The binder covers a mixed surface on its target, a DUF5615 domain-containing protein from Actinomycetota: acidic side chains, polar loops, and a helical stretch with an exposed tryptophan nearby.

Target: MRLLLDEMLSRSIAEGLRRRGHDAIALTEDPSWVSLGDAEVLDLARTERRALVTNNVADFRALHLQATEPSAAGHFGIIFLSSRRRRRKSDTGPIIKALEEMLATHAQDDALANSEAWL

Starting binder: PPPLSREERQKARLRREYREQPEEWIRKARRMRRDIEERGNPEALRLADAFLAALEAGDYDSPALDPAVYNALAEALALAQHREFLQ

Co-folded model of the target and the binder:
């Protein structure tokens, strides 16, 4: 499974996952993505065949419902960070570890297709 | 000047929506509060109470209405639905 990290997540998380052999990229790593809206971010994740990692539960749950309607394009998964997780700059290690555990049980790119998961 | 982050854009959008559609947001907040109360989630209920109170007071710049709070309420509602399916 390949990951796209939403803007509010540190690029250090994606870098740490890549050092561990995973295919992950953060939105903050490409300047051309700086102005994308939520729907455009989900569409980017879909065209790149990546599961999206975000803490924006309200907006992306709404987009999930739209994308999974009959005849809609779908997506490759949305992974929500629980509000119980601290997202300070010093807290990237626990997030990297939790994502790696999920990746270990979800090897295929489509393992979370059209699904929501919680970290 | 740097462009607004997506969090800053979400906050501005929500504040605009609260001002433009206050009765719709109050109805939504009442539904969320009711659903959270039925599941016995006291931390989420406290957030829902403060969210609703800020809307009813017209205090649309209140921290109780920040995107982080709204996202925590959405999470609480999603987890309640998930537990319902597992039982």
């Amino acid at each position: 499974m390949r990951l796209l990290l939403d803007e509010m997540l540190s690029r250090s998380i994606a870098e740490g996952l890549r050092r561990r052999g995973h295919d992950a990229i953060a939105l903050t790593e490409d300047p051309s993505w700086v102005s994308l809206g939520d729907a455009e971010v989900l569409d980017l994740a879909r065209t790149e065949r990546r599961a999206l990692v975000t803490n924006n539960v309200a907006d992306f749950r709404a987009l999930h419902l739209q994308a999974t309607e009959p005849s809609a394009a779908g997506h490759f998964g949305i992974i929500f960070l629980s509000s119980r997780r601290r997202r300070r700059k010093s807290d990237t290690g626990p997030i990297i570890k939790a994502l790696e555990e999920m990746l270990a049980t979800h090897a295929q790119d489509d393992a979370l297709a059209n699904s929501e998961a919680w970290l | 000047p740097p462009p607004l982050s997506r969090e800053e854009r979400q906050k501005a959008r929500l504040r605009r929506e609260y001002r433009e559609q206050p009765e719709e947001w109050i109805r939504k907040a009442r539904r969320m509060r009711r659903d959270i109360e039925e599941r016995g989630n006291p931390e989420a209920l406290r957030l829902a109470d403060a969210f609703l109170a800020a809307l009813e007071a017209g205090d649309y710049d209140s921290p109780a209405l920040d995107p982080a709070v709204y996202n925590a309420l959405a999470e609480a509602l999603a987890l309640a639905q998930h537990r319902e399916f597992l039982q």

All structures and outcomes here are computed, with each effect inferred from a predicted interface rather than measured. Mutations are always in the binder, and "the parent" is the best design so far.

## Variant 1

Honestly, the E7->D + R13->K mutant looks like a step backward in predicted binding. Binder E7 only grazes target M8 and N55, whereas R13 forms a salt bridge with target D59. No reliable pose emerges. Lysine keeps the charge but may lack the reach, though E7->D could contribute.

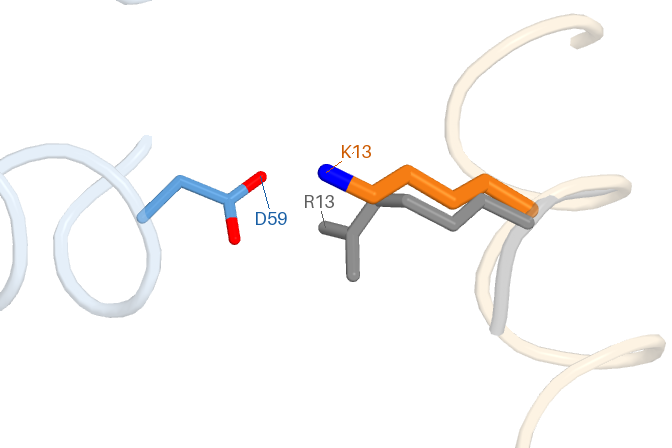
R13->K beside target D59, overlaid on the parent's pose, with the old side chain gray, the new one orange and target residues blue. Dashes in these pictures mark polar contacts in a single prediction; the discussion ignores those that don't recur across predictions.

## Variant 2

With S5->A + R6->L + E75->D, binding is expected to fall sharply, and the pose becomes uncertain. Leucine cannot replace R6's salt bridges to target D6 and D38. Aspartate may be too short for E75's hydrogen bonds to target S82 and S83. S5 has little contact to lose.

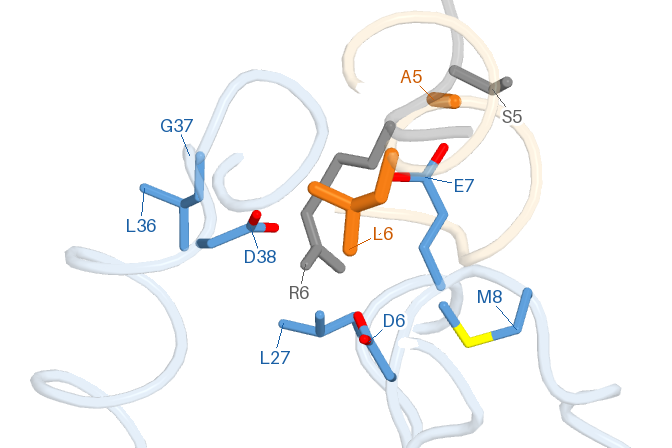
R6->L and S5->A overlaid near target D6, E7 and D38.

## Variant 3

If Q10->R + A68->P + N71->D goes ahead, the parent is predicted to be outperformed. R10 keeps the hydrogen bond to target N56 and turns the one to D59 into a salt bridge. D71 still hydrogen-bonds to the backbone of target V57 and A58, and now also rests against V57. P68 stays off the interface, and E75 loses its hydrogen bond to target S82.

Better charge pairing is a plausible cause, but no mutation is isolated. All three carry forward in the new parent.

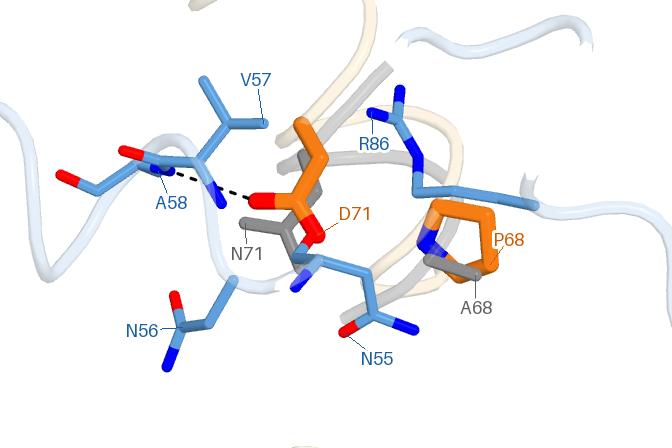
N71->D and A68->P near target N56, V57 and A58.

## Variant 4

Next is R10->Q + E37->K + P68->A. Predicted verdict: a large loss, with no dependable pose. Positions 37 and 68 have no lasting target contact, so suspicion falls on removing R10's salt bridge to target D59. Glutamine serves in the starting design, but may be less adequate alongside the acidic D71.

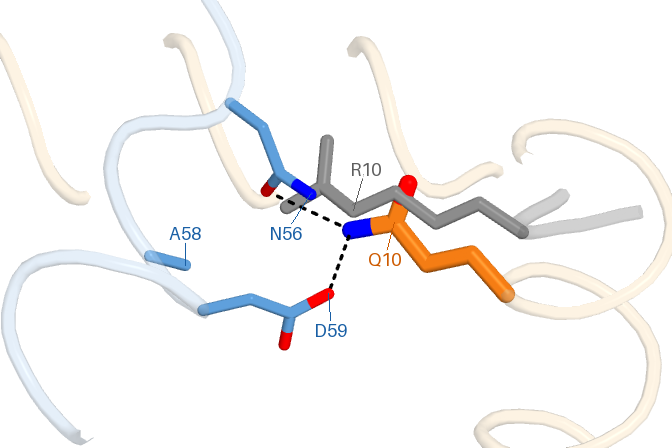
R10->Q near target N56, A58 and D59.

## Variant 5

If I had to sum up the prediction for D71->W + A72->D, it'd be much worse. The binder no longer docks convincingly. D71 fits closely against the backbone of target V57 and A58, where tryptophan is probably too bulky to fit or hydrogen-bond the same way. A72 only brushes target R86.

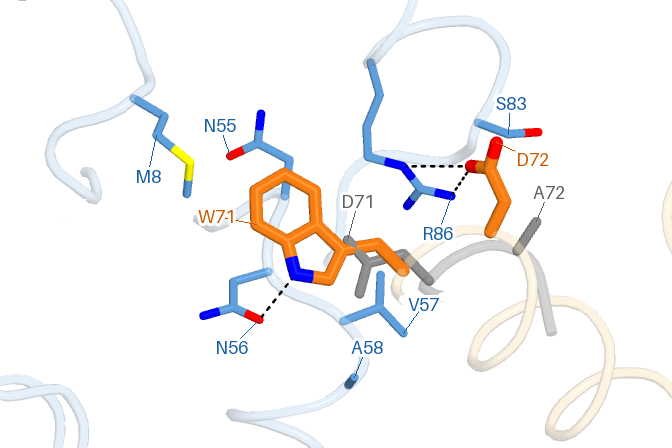
D71->W and A72->D near target N56, V57, A58 and R86.

## Variant 6

The E7->R + P67->A + H82->F mutant looks like a wash in the prediction. Binder position 7 gives up a faint touch on target M8, while 67 and 82 make no consistent contact before or after. The parent stays.

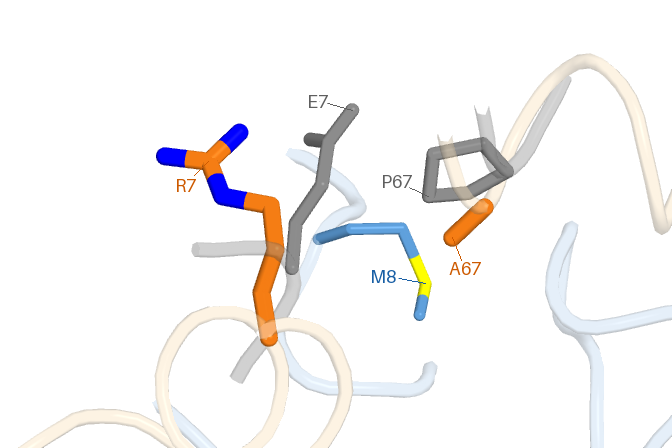
E7->R and P67->A, with target M8.

## Variant 7

For R6->M + E7->L + R10->Y, expected binding drops far below the parent's, and the pose is unresolved. R6 pairs with target D6, E7 and D38, and R10 with target D59. Methionine and tyrosine offer bulk but no positive charge, which likely suits these carboxylates poorly.

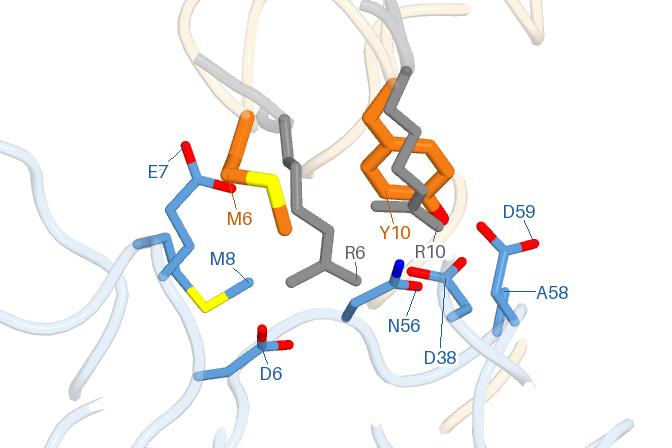
R6->M and R10->Y overlaid near target D6, E7, D38 and D59.

## Variant 8

Make E7->R + K11->E, and the parent is roughly matched in predicted binding. Neither new side chain holds on to the target, and only the marginal contact with target M8 goes. Both charge reversals seem tolerated, but neither is kept.

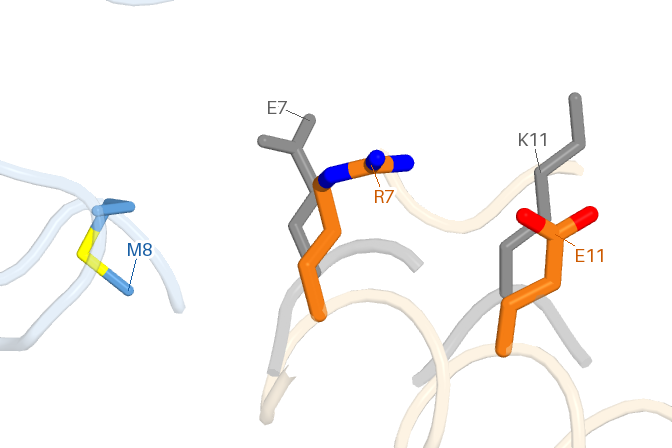
E7->R and K11->E, with target M8.

## Variant 9

Now E7->R + R10->W + Q81->V. Modelled verdict: a heavy loss, without a trustworthy pose. E7->R appears in both neutral variants, which points to the other two. Tryptophan cannot form R10's salt bridge with target D59, and valine cannot make Q81's hydrogen bond to target R61.

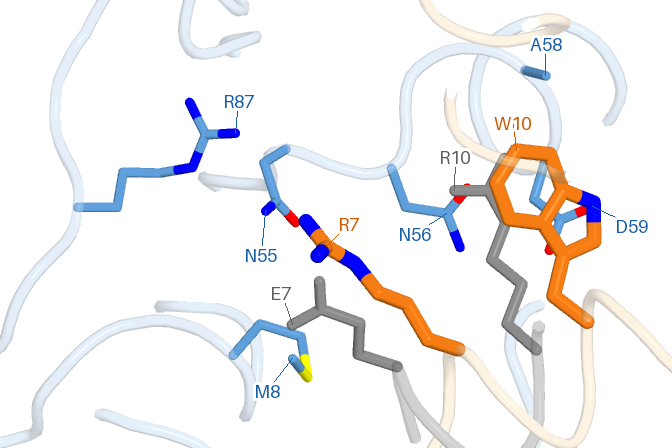
R10->W and E7->R near target M8, N56 and D59.

## Variant 10

In short, A72->G + E75->V is predicted to be much worse, and its placement is unclear. In this parent, E75 lies against target S82 and W118, hydrogen-bonds to S83 and forms a salt bridge with R86. Valine can make none of those polar links, and glycine may also loosen the binder's fourth helix.

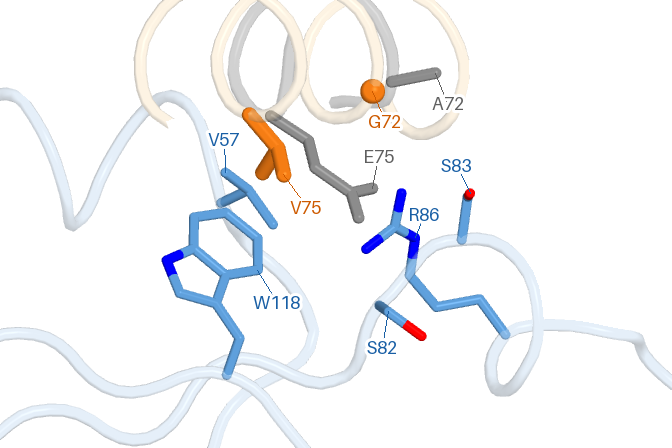
E75->V and A72->G overlaid near target S82, S83, R86 and W118.

## Variant 11

Honestly, E7->K + A74->S + E75->S looks like a big step backward in the model, which finds no firm pose. Serine at 75 is probably too short to reach target S83 and R86. At 74, it puts a hydroxyl where alanine sits against the nonpolar target V57 and A58.

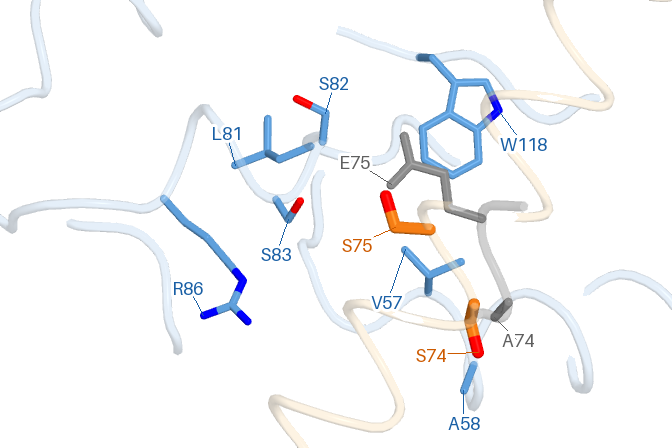
E75->S and A74->S near target V57, A58, S83 and W118.

## Variant 12

With R13->Q + A78->D, binding is expected to decrease steeply, and no clear pose remains. Glutamine removes the charge that pairs with target D59. A78 nestles against target R61 and W118; aspartate could in principle pair with that arginine, but may be awkward to bury beside the tryptophan.

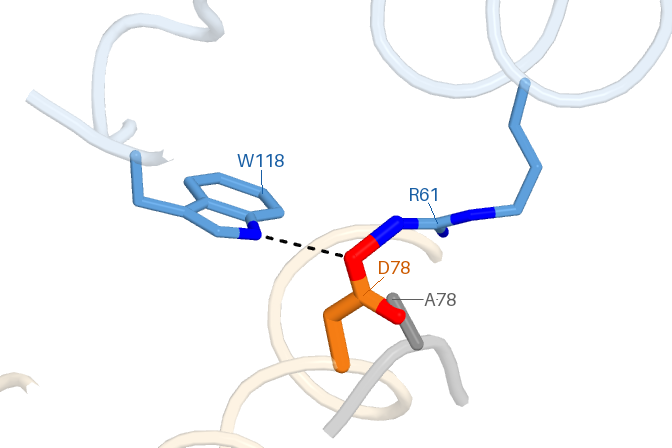
A78->D near target R61 and W118.

## Variant 13

If R10->S + E75->D goes in, the parent remains by far the better predicted binder. The variant's docking is uncertain. Both side chains get shorter, plausibly leaving position 10 out of reach of target N56 and D59, and position 75 short of target S83.

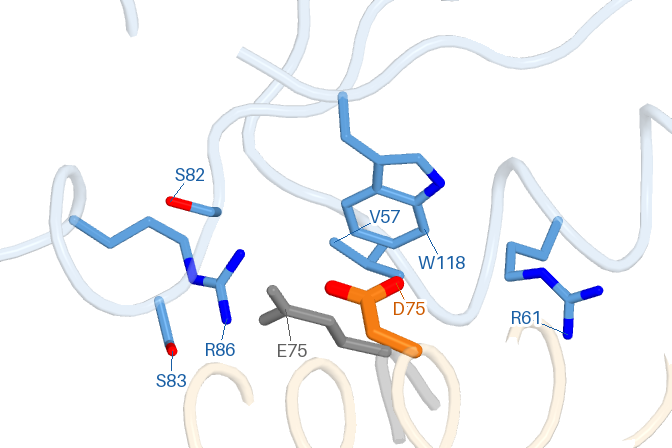
E75->D overlaid near target S82, S83, R86 and W118.

## Variant 14

Next, A78->S + H82->F. Predicted verdict: a large gain. F82 now lies against target A58, R61 and A62, where histidine has no lasting contact. S78 leaves target W118 and only skims R61, while the backbones of binder A74 and L77 gain hydrogen bonds to target R61. E75 trades its salt bridge with target R86 for a renewed hydrogen bond to S82.

H82->F makes no contact in variant 6, so my inference is that serine lets the loop settle differently and brings the ring onto the target. A78->S is never tried alone, though. Both mutations carry forward in the new parent.

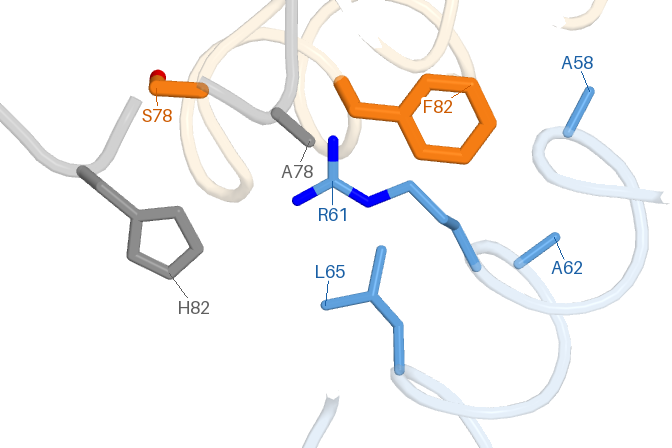
H82->F and A78->S near target A58, R61, A62 and L65, with the old binder laid onto the new pose.

## Variant 15

In a word, the prediction for R6->K + L79->F is worse. K6 keeps salt bridges to target D6 and D38, but loses the one to E7 and the hydrogen bonds involving E7 and L36. F79 still meets target H64 and L65 but drops R61. Either thinning of contacts could account for the loss.

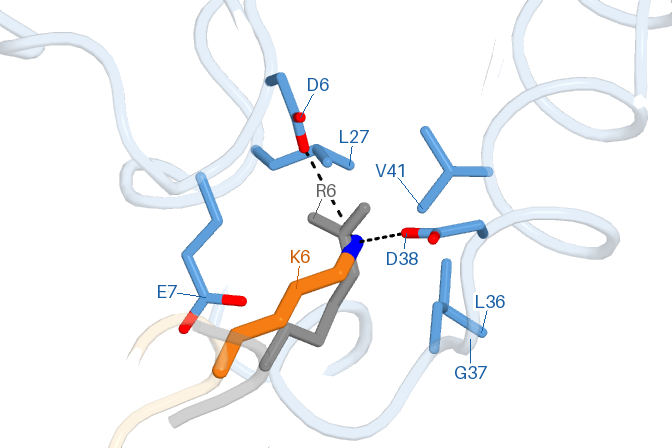
R6->K near target D6, E7, L36 and D38.

## Variant 16

The R10->A + E75->Q + L77->I mutant looks like a major step backward in predicted binding. A10 loses hold of target N56 and D59. Q75 keeps most contacts, swapping a hydrogen bond to target S82 for one to R86. I77 retains the backbone bond to target R61, and F82 additionally reaches target L65. That leaves R10->A as the likeliest cause.

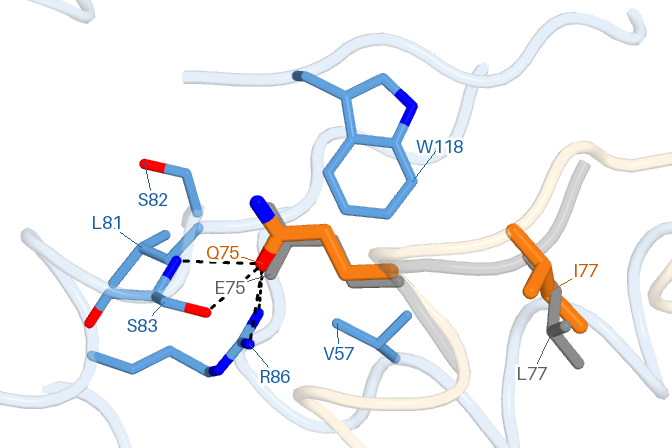
E75->Q and L77->I near target S82, S83, R86 and W118.

## Variant 17

Given R9->Y + D71->R + L77->F, binding is expected to fall far below the parent's, with no credible pose. R9 only grazes target V34 and L36, and L77 binds through its backbone. I suspect D71->R most: arginine is long and positive, a poor match for the backbone NH groups that aspartate probably engages at target V57 and A58.

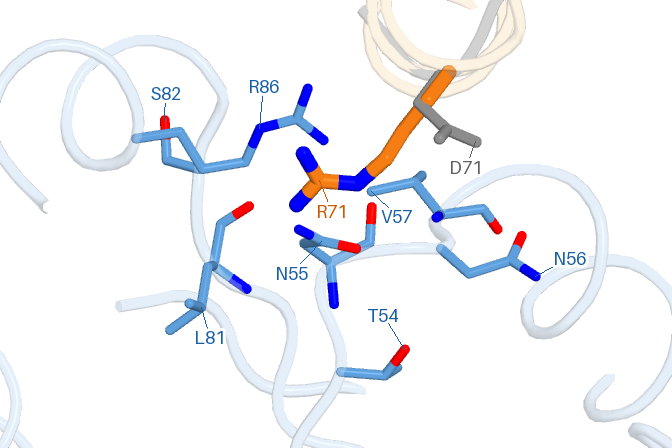
D71->R overlaid near target N55, N56 and V57.

## Variant 18

With R10->L + R13->D + L79->Q, the parent is predicted to bind much better than the variant. L10 hardly reaches target N56 and D59, and D13 makes no stable contact, so both salt bridges to D59 vanish. Q79 leaves target R61, stays on L65 and hydrogen-bonds to H64 and E116. Those bonds, and a new F82 contact with target L65, apparently cannot compensate.

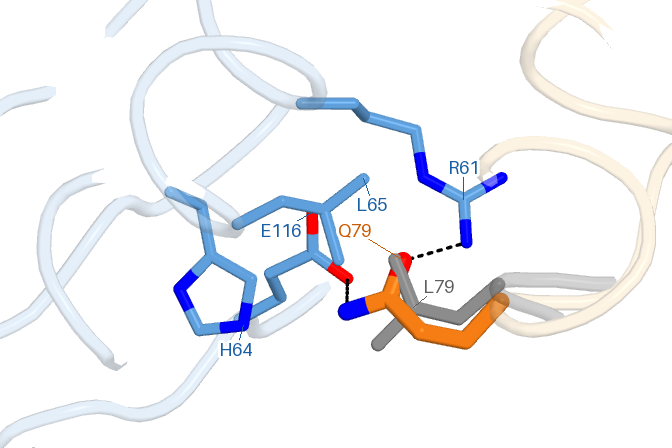
L79->Q near target R61, H64, L65 and E116.

## The overall best and what the target wants

Variant 14 is the best design, predicted to bind far better than the start and with a confident interface. It carries Q10->R + A68->P + N71->D + A78->S + H82->F.

Final binder: PPPLSREERRKARLRREYREQPEEWIRKARRMRRDIEERGNPEALRLADAFLAALEAGDYDSPALDPPVYDALAEALSLAQFREFLQ

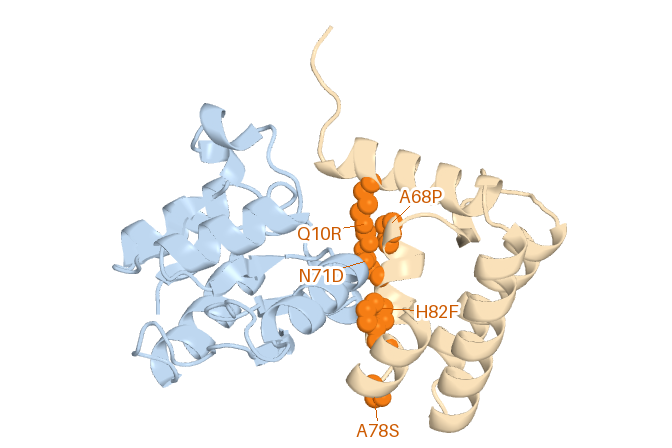
The final complex, with the target pale blue, the binder pale orange and the side chains that differ from the start as orange spheres.

Since mutations always come in groups, preferences at single positions are inferences. The predictions favor arginines on the binder's first helix: R6 for target D6, E7 and D38, and R10 and R13 for target D59. On the fourth helix, they favor a compact hydrogen-bond acceptor at 71 for the target V57 and A58 backbone, Y70 and a small A74 against target A58, and glutamate's reach at 75 for target S82, S83 and W118.

Further along, they favor S78 together with F82, and a loop whose backbone can hydrogen-bond to target R61. Binder L79, F82, R83 and L86 then cover the target helix from A58 to L65. Binder positions 7, 11 and 67 look more forgiving.

They argue against replacing the three arginines, even with lysine at 6 or 13, putting bulk at 71, or shortening the side chain at 75.